An arginine on a strand of the target, a universal stress protein from Arthrobacter (possibly one domain of it), offers a binder a positive charge, a long stem and accessible backbone. A helix and several loops complete the site, and the binder is a nanobody. All structures and binding effects here are inferred by computation, not observed.

Target sequence: MNNDDGARRPLVLVGVDGSPHAHHALREARRFAGLLGCDIEVLTAWQYPLMVEPTAAYQWNPADDARELLQASVRDVFGSEEPTGVARTIQQGQAAHLLIEASRHAELLVVGCRGHGGFAGLLLGSVSSAVAAHAHCSVLITHIEHVS

Starting nanobody: QVQLQESGGGLVQAGGSLRLSCAASGRTSSILAMGWFRQAPGKEREFVAAITLLDGSTKYVDSVKGRFTISRDNSKNTVYLEMNSLKPEDTAVYYCGASNTDSWRRIGRGYLNYWGQGTQVTVSS

Predicted starting complex, target first:
Amino acid sequence: MNNDDGARRPLVLVGVDGSPHAHHALREARRFAGLLGCDIEVLTAWQYPLMVEPTAAYQWNPADDARELLQASVRDVFGSEEPTGVARTIQQGQAAHLLIEASRHAELLVVGCRGHGGFAGLLLGSVSSAVAAHAHCSVLITHIEHVS
Amino acid sequence: QVQLQESGGGLVQAGGSLRLSCAASGRTSSILAMGWFRQAPGKEREFVAAITLLDGSTKYVDSVKGRFTISRDNSKNTVYLEMNSLKPEDTAVYYCGASNTDSWRRIGRGYLNYWGQGTQVTVSS
């Protein structure tokens, strides 16, 4: 079977970091992909911490954490079965950069307004601000309306 | 930082069988799919078969369906391609590839993160 048939459906790209904002963004991505007839790609970025003690770095693999986070997020939003048209990507790098590059092949990029690193009092986190400025497709920034 | 090592290629008569292996080593934690591509002389590299590592889904190019089977070992670091009922048009260099995505659109277009060196398969008529 050739994979070309999947390339004809437009794509919704969504960044997931395990935060409540990212889970809400994934739910909205599911809703809009359904309305628009799109496939979904879920991207989780990971990096080693900037200040890592040598011994701690040898015992910790952030890629494993990212894989578990992505699997849990997809399961929570889509249920225990693998939904049709949902792909996963786990990549080392800065989340904003990876999402901006991946947006070249997406119809819509969905991100939460904040992630784990958001500052109190700011409307947008660093990732959502960067993708809004630099993405290569339309960007939907989602908000958790009730809690803000 | 991921190395892929193919093995199992060779010369076989039409109608015969071969089993290719691809072992991944290095930082394999982010690999979500592995697969096989082939390139005949003067042609573009083409998708043959792949398997996603989280749920084990498989896809094949139409010309090999029913003849080739892709599988993985329990560690998910080694994949196999069992090739039966081989035809002269299956002659090519077979490359193992690995991806940090299980997106079939990326895999099918050959946008993989890591490649092996290739192993020659020659099917004589």

Numbering runs sequentially along each chain, not by an antibody scheme. The nanobody's CDR1 and CDR2 loops reach the helix, while CDR3 lies along the strand carrying that arginine, R88. Each step mutates the template, the best nanobody so far.

## Step 1: R27M, T101L, G108T

In CDR3, T101 hydrogen-bonds to the target's T89 and R88 backbone, and G108 grazes target N3. R27 in CDR1 brushes target Y48. Is this variant predicted to bind worse?

Prediction: Yes, far worse. No reliable complex emerges. Leucine lacks threonine's hydroxyl, a plausible cause, but the three mutations cannot be separated here.

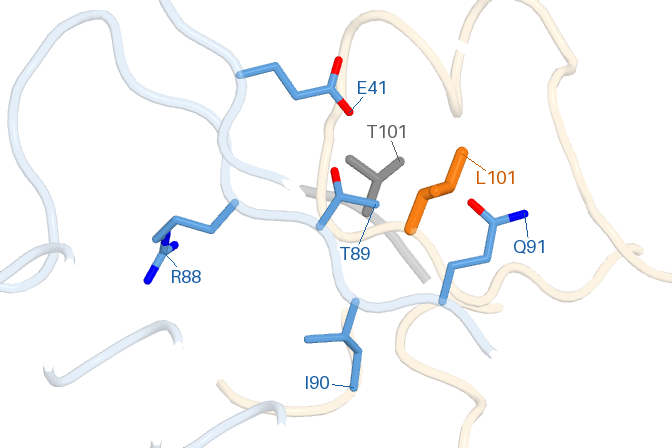
T101L near target R88 and T89, with the old side chain gray, the new one orange and target residues blue. Throughout, dashed lines are the polar contacts of just the one model drawn; the text counts only contacts that most of the models share.

## Step 2: D102T, R105Y

Both lie in CDR3. D102 pairs with target R88 through backbone and charge. R105 forms a salt bridge with target D39, bonds to the R9 backbone and rests against A7 and L11. Is predicted binding diminished?

Prediction: Yes, greatly. The binder's placement becomes uncertain, perhaps because neither replacement can form a salt bridge.

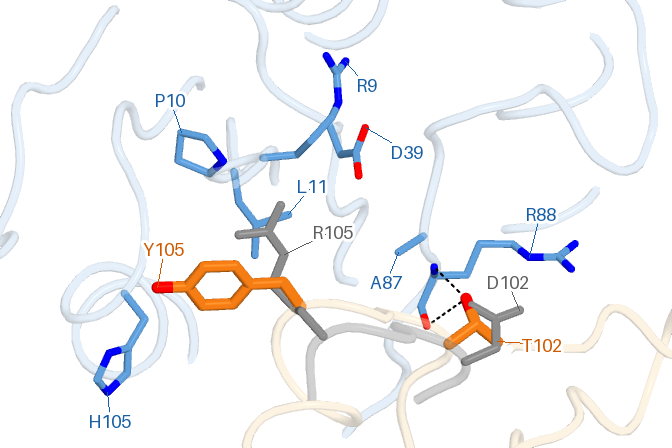
D102T and R105Y among target R9, L11, D39 and R88.

## Step 3: S29G

S29 in CDR1 hydrogen-bonds to target N61 and D64 and shares a backbone bond with R67. Does glycine weaken or strengthen the modelled association?

Prediction: It does neither. Only the R67 bond remains, suggesting that the serine hydroxyl contributes little. The template keeps S29.

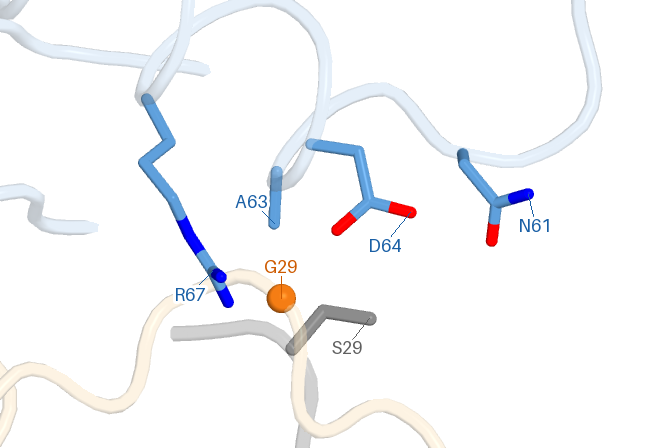
S29G beside target N61, D64 and R67.

## Step 4: S29Y

The same serine, bonded to target N61, D64 and R67, now becomes tyrosine. Is this variant expected to bind worse?

Prediction: Yes, much worse. No dependable binding mode appears. Since glycine is tolerated, the ring is probably too bulky this close to the helix.

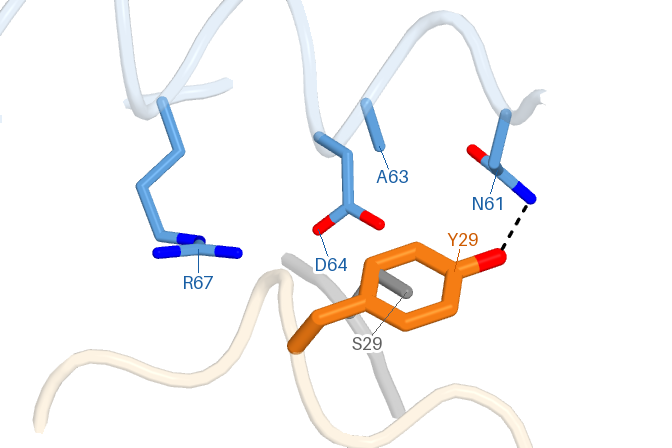
S29Y with target N61, A63, D64 and R67.

## Step 5: L54F

L54 in CDR2 lies against target Q71 and R88. Does phenylalanine diminish computed binding?

Prediction: No, it enhances it, and F54 enters the template. The partners are unchanged, but a flat ring may cover their long side chains more fully.

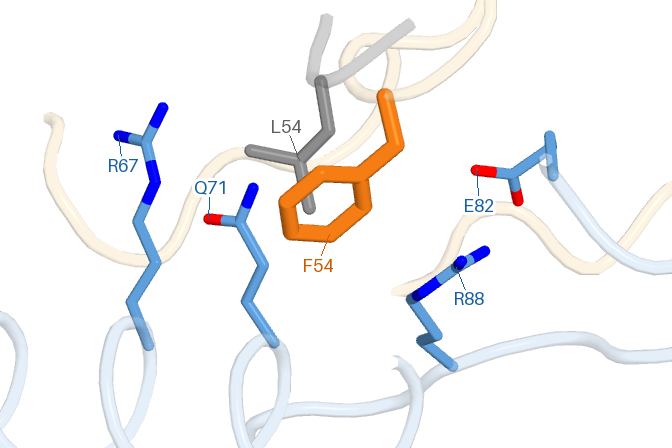
L54F near target Q71 and R88.

## Step 6: F54L, D102G, G108D

F54 rests on target Q71 and R88, D102 grips R88, and G108 has no lasting partner. Do these mutations weaken or strengthen the predicted association?

Prediction: They weaken it sharply, leaving no credible complex. Leucine at 54 supports a complex in the starting design, so suspicion falls on the lost D102 charge or the new aspartate at 108.

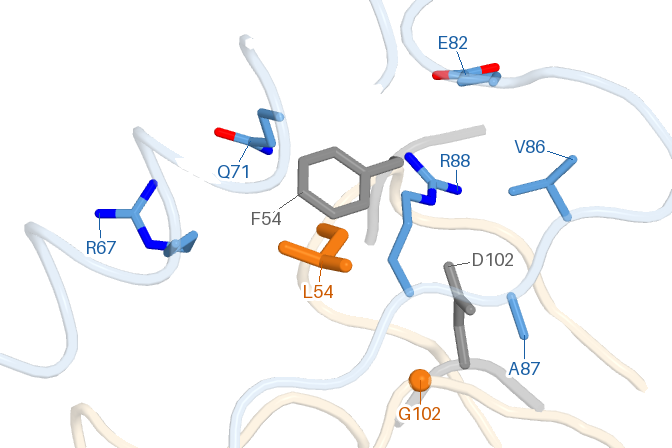
F54L and D102G around target Q71 and R88.

## Step 7: L53W

L53 in CDR2 leans on target R67. Is the tryptophan variant expected to bind worse?

Prediction: No, about equally. W53 leans on the same arginine, so the larger ring seems to fit without adding much. The template keeps L53.

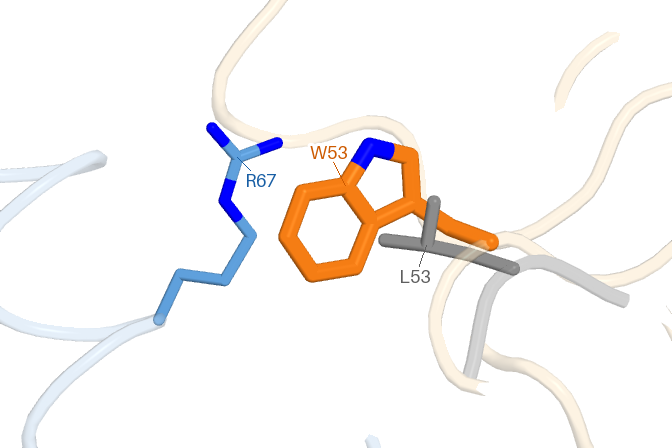
L53W next to target R67.

## Step 8: R105K

R105 engages the target's D39, L11 and R9 backbone. Is modelled binding diminished with lysine?

Prediction: Yes, diminished. K105 loses those contacts and only skims target R8 and R9. Charge alone appears insufficient: arginine's longer reach and branched tip probably let it bond to two partners at once.

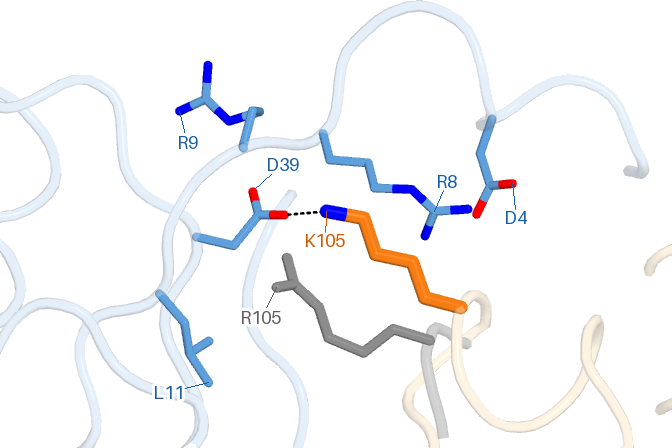
R105K among target R8, R9, L11 and D39.

## Step 9: F54T, R109E

F54 covers target Q71 and R88, while R109 in CDR3 has no regular partner. Does this pair weaken or strengthen the computed association?

Prediction: It weakens it. T54 keeps R88 but loses Q71. E109 gains a salt bridge with target R8, and binder S30 and F47 pick up target I90 and M1. The missing ring may outweigh these gains, though neither mutation is tested alone.

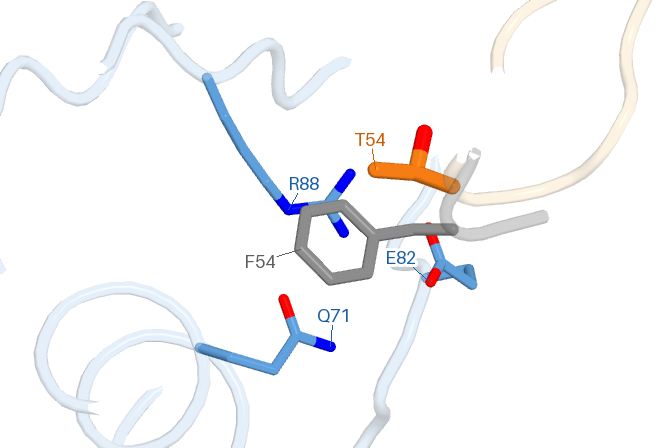
F54T near target Q71, E82 and R88.

## Step 10: S29G, S30F, D55S

In this template, S29 contacts target A63 and D64, and its neighbor S30 brushes A63 and I90. D55 in CDR2 sits against target E82, acid beside acid. Is this variant predicted to bind worse?

Prediction: No, better, and all three mutations join the template. G29 and F30 touch the target only lightly, S55 still meets E82, and binder I31 gains a backbone hydrogen bond with target R67. Relief of charge repulsion is a likely contributor, but D55S is not isolated.

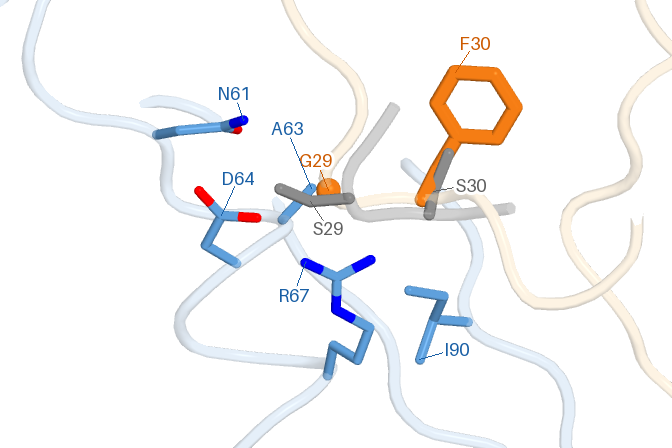
S29G and S30F near target A63, D64, R67 and I90.

## Step 11: S55R, R105Y, R106K

S55 touches target E82. R105 holds target D39, R9 and L11 while lying near the like-charged R8, and R106 forms a salt bridge with target E41. Is predicted binding diminished?

Prediction: Yes, severely. R55 gains a salt bridge with E82 and K106 keeps the one with E41, but Y105 retains only R8. The binder shifts, its backbone bond with target R67 passes from I31 to G29, and its L32 leaves target T89. Given step 8, losing R105 is the likeliest cause.

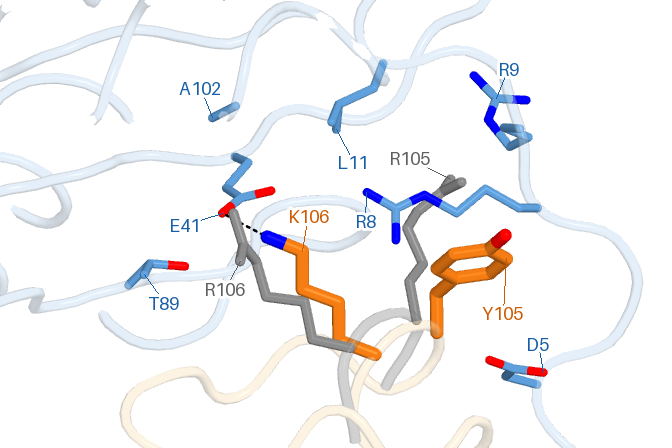
R105Y and R106K with target R8, R9, L11 and E41.

## Step 12: L53W, L112Y

L53 rests against target R67, and L112 in CDR3 makes no persistent contact. Does this pair weaken or strengthen the modelled association?

Prediction: It strengthens it, and both are carried forward. W53 stays on R67, Y112 remains without a partner, and binder T28 gains a backbone bond with R67. L53W alone is neutral on an earlier template, and the contacts do not reveal which mutation helps here.

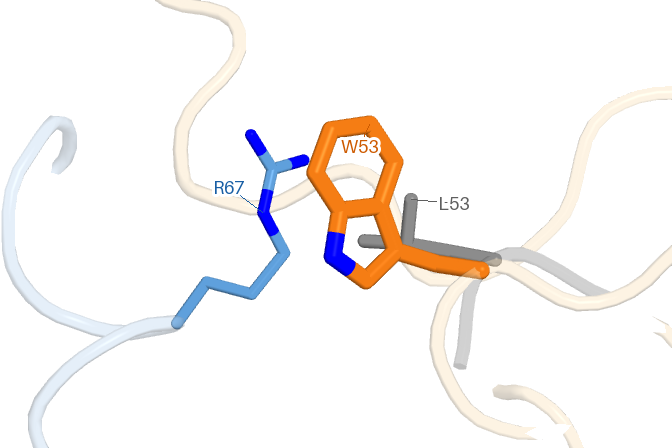
L53W against target R67.

## Step 13: I31V, T101D, R105F

I31 in CDR1 shares a backbone bond with target R67, T101 bonds to target R88 and T89, and R105 bridges target D39 and R9. Is this variant expected to bind worse?

Prediction: Yes, far worse. No trustworthy arrangement is found. Phenylalanine cannot make arginine's polar bonds, though the other two mutations may also cost something.

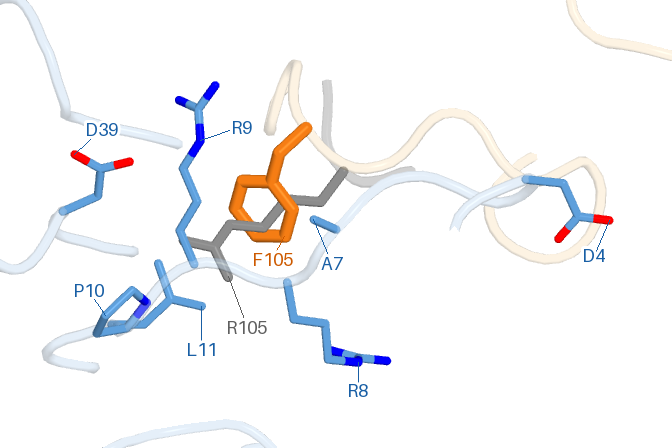
R105F among target R8, R9, L11 and D39.

## Step 14: T101L

T101 nestles against target T89, bonding to it and to the R88 backbone. Is computed binding diminished by leucine alone?

Prediction: Yes, drastically. The binder finds no definite position. A small hydroxyl-bearing side chain seems to suit this strand, and this mutation could by itself account for step 1.

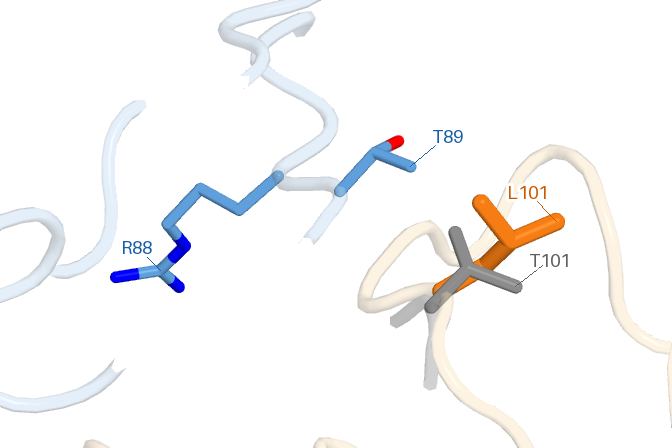
T101L beside target R88 and T89.

## Step 15: T28R, F54H

T28 in CDR1 shares a backbone bond with target R67, and F54 lies across target R67, Q71 and R88. Does this pair weaken or strengthen the predicted association?

Prediction: It weakens it greatly. R28 has no stable partner, and H54 only grazes target Q71 and E82. Binder G29 takes over the R67 bond, while W53 loses its contact. The smaller, more polar ring may pack poorly, or the new arginine may repel R67.

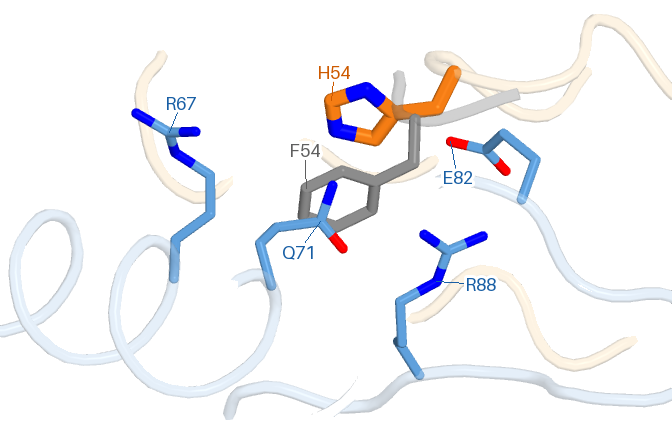
F54H near target R67, Q71, E82 and R88.

## What the target asks of a binder

The best design is that of step 12, carrying S29G, S30F, L53W, L54F, D55S and L112Y. Its interface is modelled with confidence, and it is predicted to bind far better than the start.

Final nanobody: QVQLQESGGGLVQAGGSLRLSCAASGRTGFILAMGWFRQAPGKEREFVAAITWFSGSTKYVDSVKGRFTISRDNSKNTVYLEMNSLKPEDTAVYYCGASNTDSWRRIGRGYYNYWGQGTQVTVSS

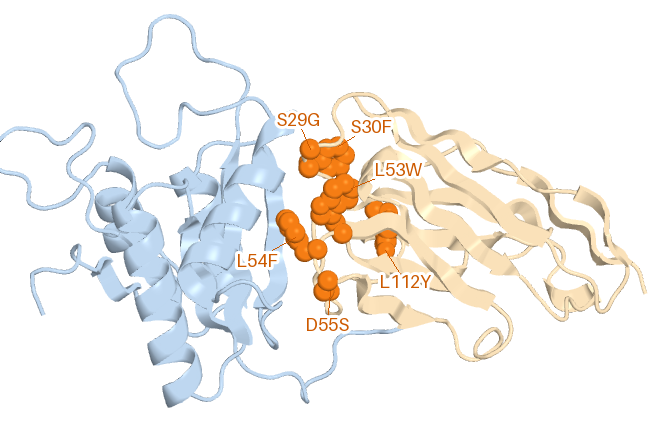
The final complex, with the target pale blue, the binder pale orange and side chains that differ from the start as orange spheres.

The predictions favor a polar CDR3 along the target's strand. Binder N100 and D102 pair backbones with target I90 and R88, and T101 supplies a hydroxyl beside T89. Position 105 calls for arginine to reach target D39 and the R9 backbone. D102 and R106 complement the charges of target R88 and E41, although neither is mutated alone.

Near the helix, the predictions favor phenylalanine at binder position 54, across target R67, Q71 and R88, with leucine or tryptophan at 53 and a small residue at 29. CDR1 holds target R67 through backbone bonds, and a neutral residue at 55 may suit target E82.

They argue against bulk at binder position 29, leucine at 101 and even lysine at 105. A new salt bridge elsewhere does not rescue the variants that give up F54 or R105.